Client: The target is chemotaxis protein CheW from a Clostridiaceae bacterium.

Target sequence: MRKYAVFTINKDEFGIEIERINIIERMLEIYKIPNTPEYVEGLTNLRGNVHTVFNLRKRFHLPCPEFTDETKVIIANAHDSVVGLIVDGVREIVKVEDDQFEPMPKELSNIRDRFLSGTVKIGERLILILDIDKVISEPDIPPEKPAKGSKGAKRSKPSGAKKQ

Starting minibinder: GEEEERRLRREVRRNAELIFGIQFPGRGFEGDLSSERPYKWFKNPKILELFYEAFIEVLKENYEDAHPENKESMKRNLEYSKKRLEEVRRRQ

Backbone model:
């Protein structure tokens, strides 16, 4: 049995394992760091702890309206880092049995799905389980553009920045 | 005290390394320097000062072994970071 905190991005519900979460805060002041992908919102200082903050709407290539009073920052463990995730809102904690979990298929149809480890169905609700490590490690996916004609642009294999 | 200062520097350095890895993932990637958002200064800009100090160190340490496609962008980032560090120090 696993517990997930449920949060929202756009019209969808997402889950993150509760043991990954350190704290959930209202929107924080963030220093923008230039020359980073748009989904890197910047740095924040939370009570003497410095965190890099990621904007999940931008990571998913979704429109990013102005933040609201419902906007939250989830401070969570990802790889060897503690990071912030900007989300539209946080709802509740749900308990999930292992047989309710469906892993993601190998072939993914959209950008959002690259950052999921699977899905959970609870009644009529579909909760998309975030793989926070992928939010950090996956390369930036260029925005979709009109066809360029050739298929010469190759992305070599997985190049997670896993240097020592 | 000084112990807390050293801890803060290590934390900031870890974040600078994370951002460096995002910007320069080891296979040619050029960031967009023209894409800046407005931001508010924190009441205490110490974090920005420490960040640029650390990021400059990370850029220098990784320059010789960097993927050739990253080297020009790293040079531009180094110069930019030095300028930002000077600006942040003046505002203190």

Consultant: Every structure and binding outcome here is a computed prediction, with nothing measured experimentally.

Client: What are the binder changes I19S and P25A likely to do to binding?

Consultant: Likely diminish it relative to the starting design, which stays our reference. I19, in the binder's first helix, rests against target L43 and T52, while P25, in a loop, has no stable contact. The mutant cannot be placed on the target with confidence. Serine may cover that patch poorly, though either change could be responsible.

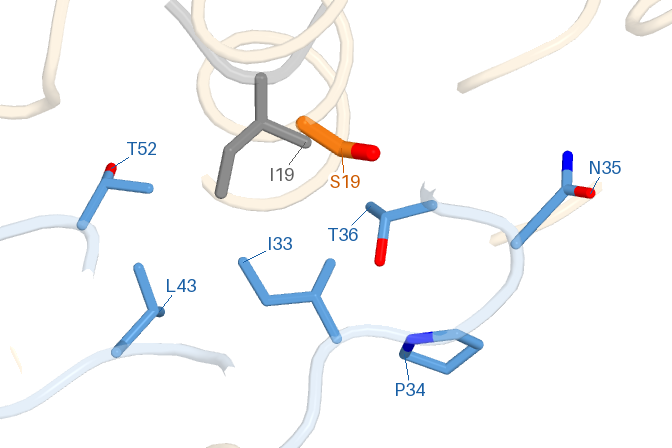
I19S near target I33, L43 and T52, with the old side chain gray, the new one orange and target residues blue. Throughout, dashed lines are the polar contacts of just the one model drawn; only those that persist from model to model count as bonds in the text.

Client: What is the expected affinity change for the E11I and F51I mutant?

Consultant: A decrease. F51, in the binder's third helix, lies against target I33 and L43, whereas E11 in the first only grazes target G48, N49 and V50. No reliable bound arrangement emerges. Isoleucine is hydrophobic but may lack the ring's reach at position 51.

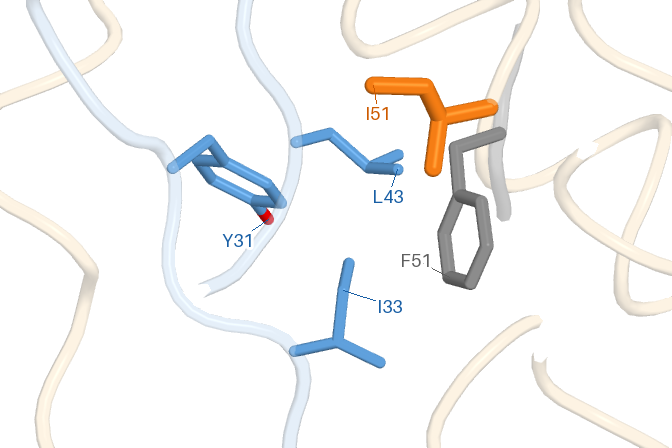
F51I beside target Y31, I33 and L43.

Client: Estimate whether N15Y with L48A improves, impairs or maintains binding.

Consultant: Likely impairs. N15, in the binder's first helix, nestles against target L43, V50 and H51, and hydrogen-bonds to the V50 and T52 backbone and the T52 side chain. Binder L48 touches target Y31. The mutant's placement is uncertain; tyrosine may be too bulky for this site, and alanine offers less hydrophobic surface.

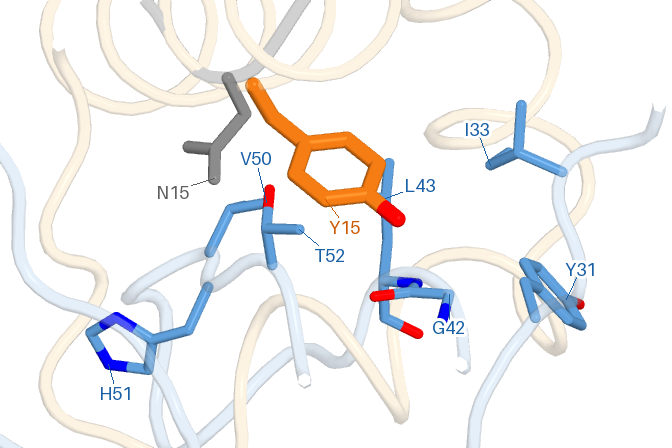
N15Y laid onto the reference pose, with target L43, V50, H51 and T52.

Client: Are E11Y and F42K expected to increase the binder's affinity for the target?

Consultant: No; a decrease is expected. F42, in the binder's second helix, leans on target E29, I30 and Y31. The mutant has no dependable binding geometry. Lysine may be a poor substitute for that ring, or tyrosine may crowd position 11.

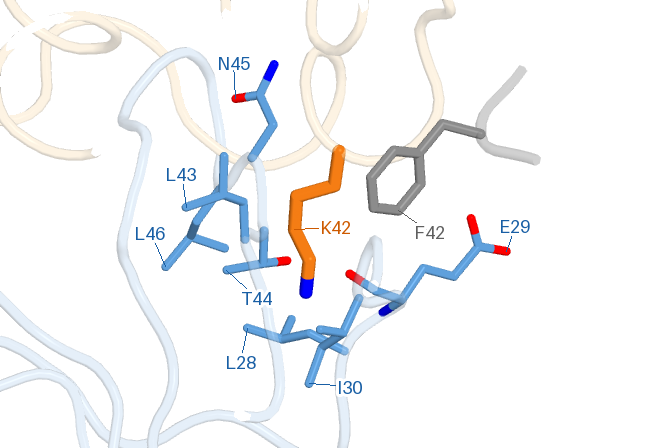
F42K laid onto the reference pose, with target E29, I30, L43 and N45.

Client: I'm thinking about N15V and F42M for the binder. Worth it?

Consultant: Probably not; binding is predicted to fall. Valine cannot make asparagine's side-chain hydrogen bonds, and methionine replaces the ring beside target Y31. With no convincing complex for the mutant, the contacts cannot say whether one change or the combination is to blame.

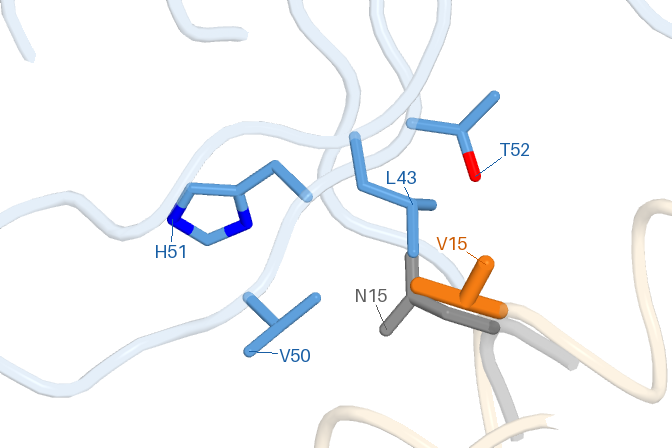
N15V beside target L43, V50, H51 and T52.

Client: What are E11L and E36V likely to do to binding?

Consultant: Likely diminish it. Binder E36 is a loop residue without a lasting contact, and E11 only skims the target around N49. The mutant finds no clear placement. Like isoleucine and tyrosine, leucine may be too much hydrophobic bulk at position 11, although each comes with a second change.

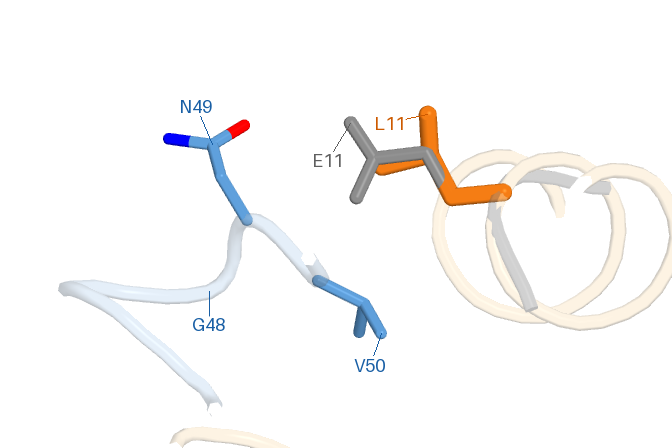
E11L laid onto the reference pose, with target G48, N49 and V50.

Client: What affinity change is expected for L18M with F42M?

Consultant: None to speak of, so neither is kept. In the binder's first helix, L18 touches target T52, and M18 also reaches F54 and V83. Binder M42 keeps target Y31 but gives up E29 and I30. Elsewhere, binder R7 gains a hydrogen bond to the target G48 backbone, and I19 loses target T52. The gains and losses may cancel.

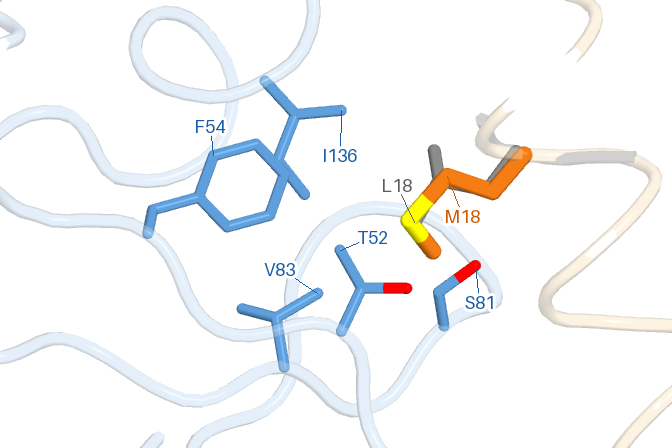
L18M near target T52, F54 and V83.

Client: Would you estimate that L18F with D32I improves, impairs or maintains binding?

Consultant: Likely impairs. Binder L18 sits on target T52, and the loop residue D32 merely brushes target N35. The mutant's position is unresolved. A rigid ring may fit badly where flexible methionine is accommodated, but removing the loop's charge could also matter.

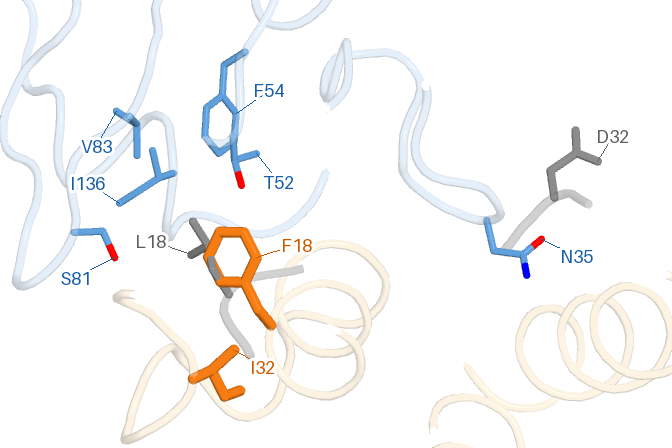
L18F and D32I with target N35, T52, F54 and V83.

Client: Are R27Q and R37M expected to increase affinity?

Consultant: No; a decrease is expected. Both arginines lie in binder loops, R27 scarcely reaching target K157 and R37 making no consistent contact. The mutant has no trustworthy pose, and these sparse contacts don't explain why.

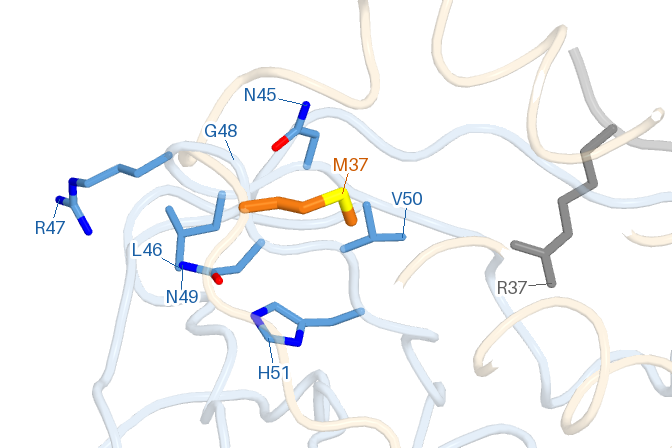
R37M laid onto the reference pose, with target N45, R47 and V50.

Client: How about R27Q with F51M? Worth it?

Consultant: Probably not; weaker binding is predicted, and the starting design remains the reference. Again, the complex is uncertain. Target I33 and L43 may prefer a flat ring to a flexible chain, but R27Q also appears in the previous mutant, so the blame is unsettled.

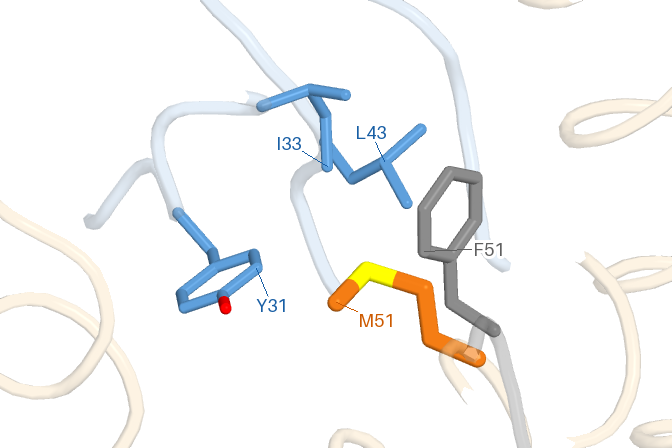
F51M beside target Y31, I33 and L43.

Client: What are E11S and W41Y likely to do to binding?

Consultant: Likely enhance it, and this mutant becomes the reference. Where binder E11 hardly made contact, S11 fits against target N49 and V50 and hydrogen-bonds to the V50 backbone. Position 41, in the second helix, has no steady contact before or after. The binder shifts, with I19, Q23 and L48 losing their packing against target T52, T36 and Y31, respectively. A small polar residue plausibly allows a closer approach to the backbone, though W41Y may contribute.

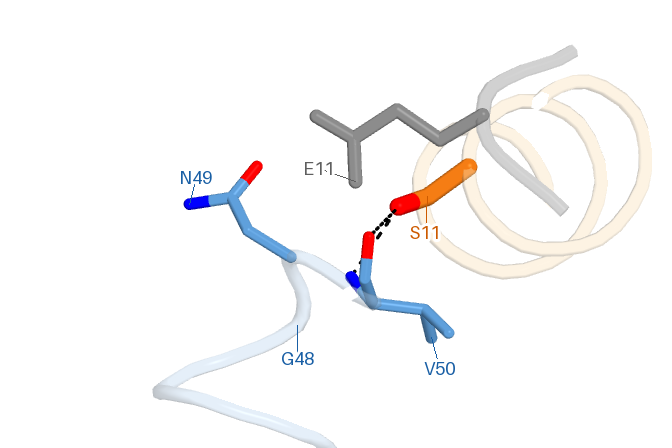
E11S beside target G48, N49 and V50.

Client: What is the expected affinity change for L8Q with Y41S?

Consultant: A decrease. L8, in the binder's first helix, rests on target G48, while Q8 only grazes N45 and G48. Binder S41 gains a hydrogen bond to target E29, and Q23 regains target T36. Those gains may not repay the lost leucine packing or the missing ring.

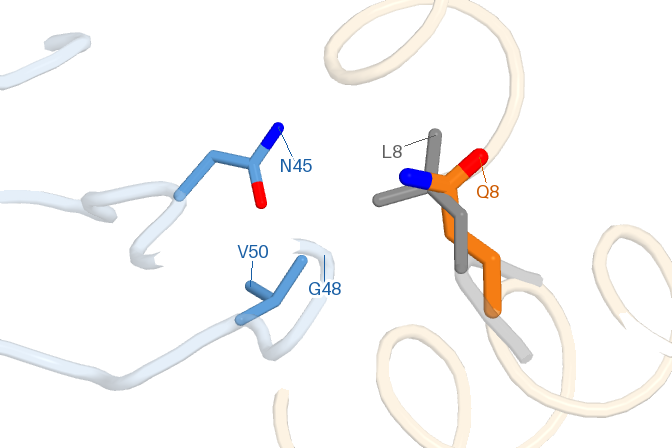
L8Q near target N45, G48 and V50.

Client: Estimate whether R7W with N15W improves, impairs or maintains binding.

Consultant: Likely impairs, and severely. In this reference, R7 in the binder's first helix only brushes target G48, while N15 retains its hydrogen bonds to target V50 and T52. The mutant cannot be reliably placed. As with tyrosine, a large ring may not fit at position 15.

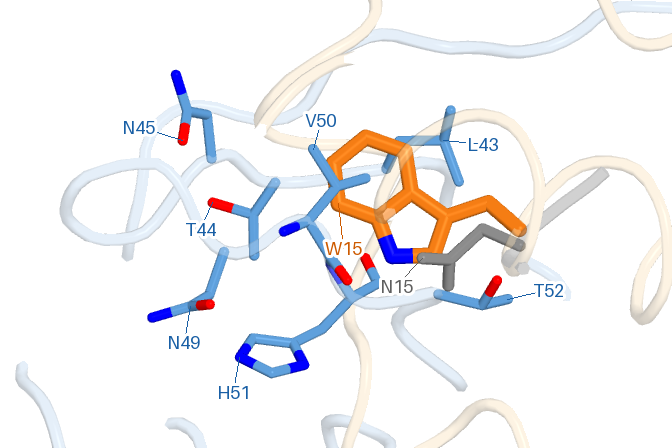
N15W laid onto the reference pose, with target L43, V50, H51 and T52.

Client: Are N15V and Y41M expected to increase affinity?

Consultant: No; no change is expected, and the reference stands. Binder V15 loses the hydrogen bonds but still touches target L43, V50 and H51. M41 skims target I30, and binder I19 picks up target T36. Those hydrogen bonds therefore seem dispensable here; the earlier N15V mutant has a different background and partner change.

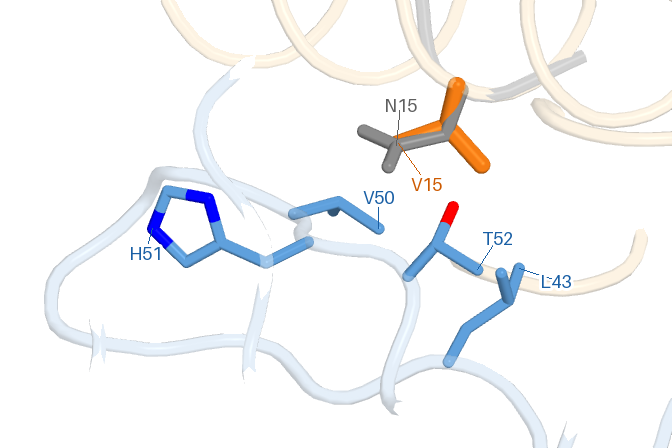
N15V among target L43, V50, H51 and T52.

Client: I'm considering N15S and K40E. Worth it?

Consultant: Probably, yes. A gain in binding is predicted, and both join the reference. Binder S15 keeps just a hydrogen bond to target T52. In the second helix, K40 has no stable contact and E40 lightly touches target P34, while binder I47 gains target V50. Serine may ease a tight fit, and the charge reversal may suit the region around target K32, but neither effect is isolated.

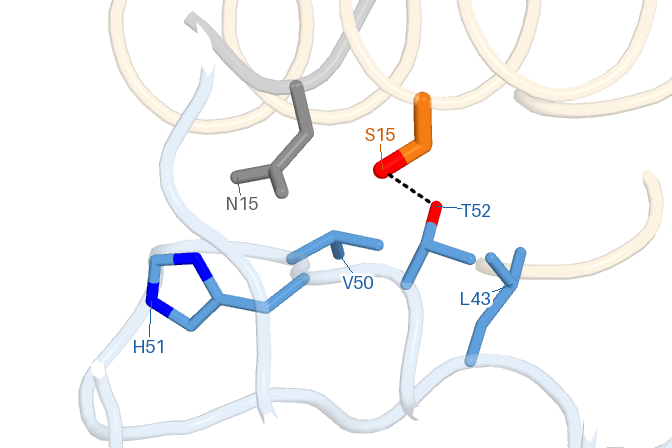
N15S beside target L43, V50, H51 and T52.

Client: What are Q23L and R37F likely to do to binding?

Consultant: Likely enhance it greatly, so both are kept. In the reference, binder R37 lies on target P34 but brings its positive charge near target K32. F37 keeps the proline contact without that repulsion, and aromatic rings pair well with proline. In the first helix, Q23L trades a hydrogen bond to the target N35 backbone for glancing contacts with N35, T36 and P37.

The binder also shifts: Y41 meets target P34, N44 hydrogen-bonds to target Y31, and Y80 meets target N35. Charge relief is a plausible contributor, but R37M also removes the charge and fares worse in its own pairing and background. The ring, the pose or L23 may matter too.

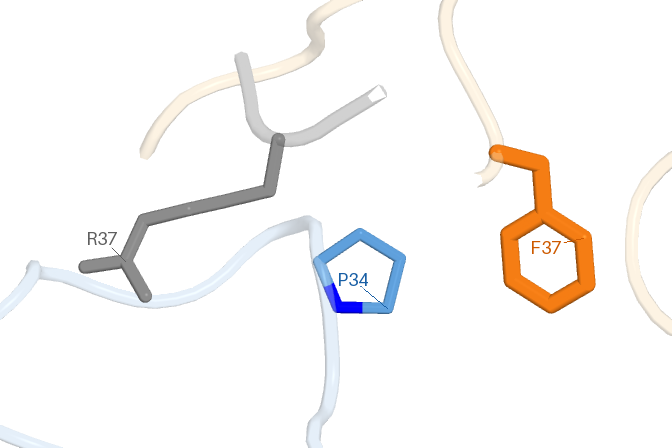
R37F beside target P34, with the old binder laid onto the new pose.

Client: Which design comes out best overall?

Consultant: That last mutant, carrying E11S, N15S, Q23L, R37F, K40E and W41Y. It is predicted to bind far better than the start, with a confidently modelled interface.

Final sequence: GEEEERRLRRSVRRSAELIFGILFPGRGFEGDLSSEFPYEYFKNPKILELFYEAFIEVLKENYEDAHPENKESMKRNLEYSKKRLEEVRRRQ

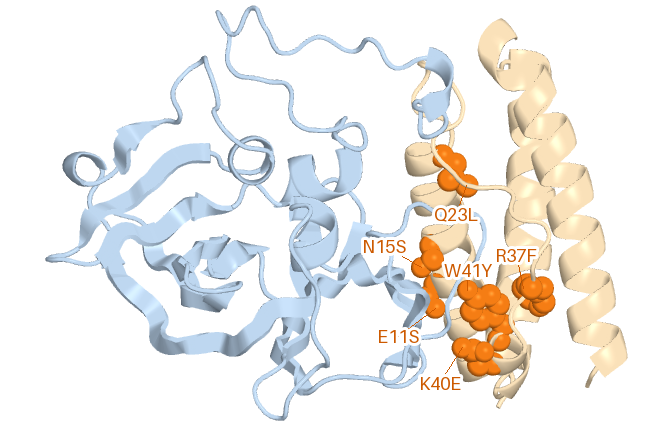
The whole final complex, with the target pale blue, the binder pale orange and side chains that differ from the start as orange spheres.

Client: What does this target want from a binder?

Consultant: The predictions favor small polar side chains at binder positions 11 and 15, hydrogen-bonding to the target V50 backbone and to T52. Around them, aliphatic L8, V12, L18, I19 and I22 cover target G48, V50, T52, F54 and P37. In the third helix, hydrophobic I47 and aromatic F51 share target L43 and reach Y31 and I33, respectively.

Along the target loop from Y31 to N35, the favored design uses rings and amides: binder F37 and Y41 against P34, Y80 against N35, and hydrogen bonds from binder N44 and N77 to target Y31 and N35.

The predictions disfavor large hydrophobic residues at binder position 11, rings at 15 or 18, polar replacements at 8 or 19, losing the ring at 51, and positive charge close to target K32. Since the changes all come in pairs, each of these preferences remains an inference.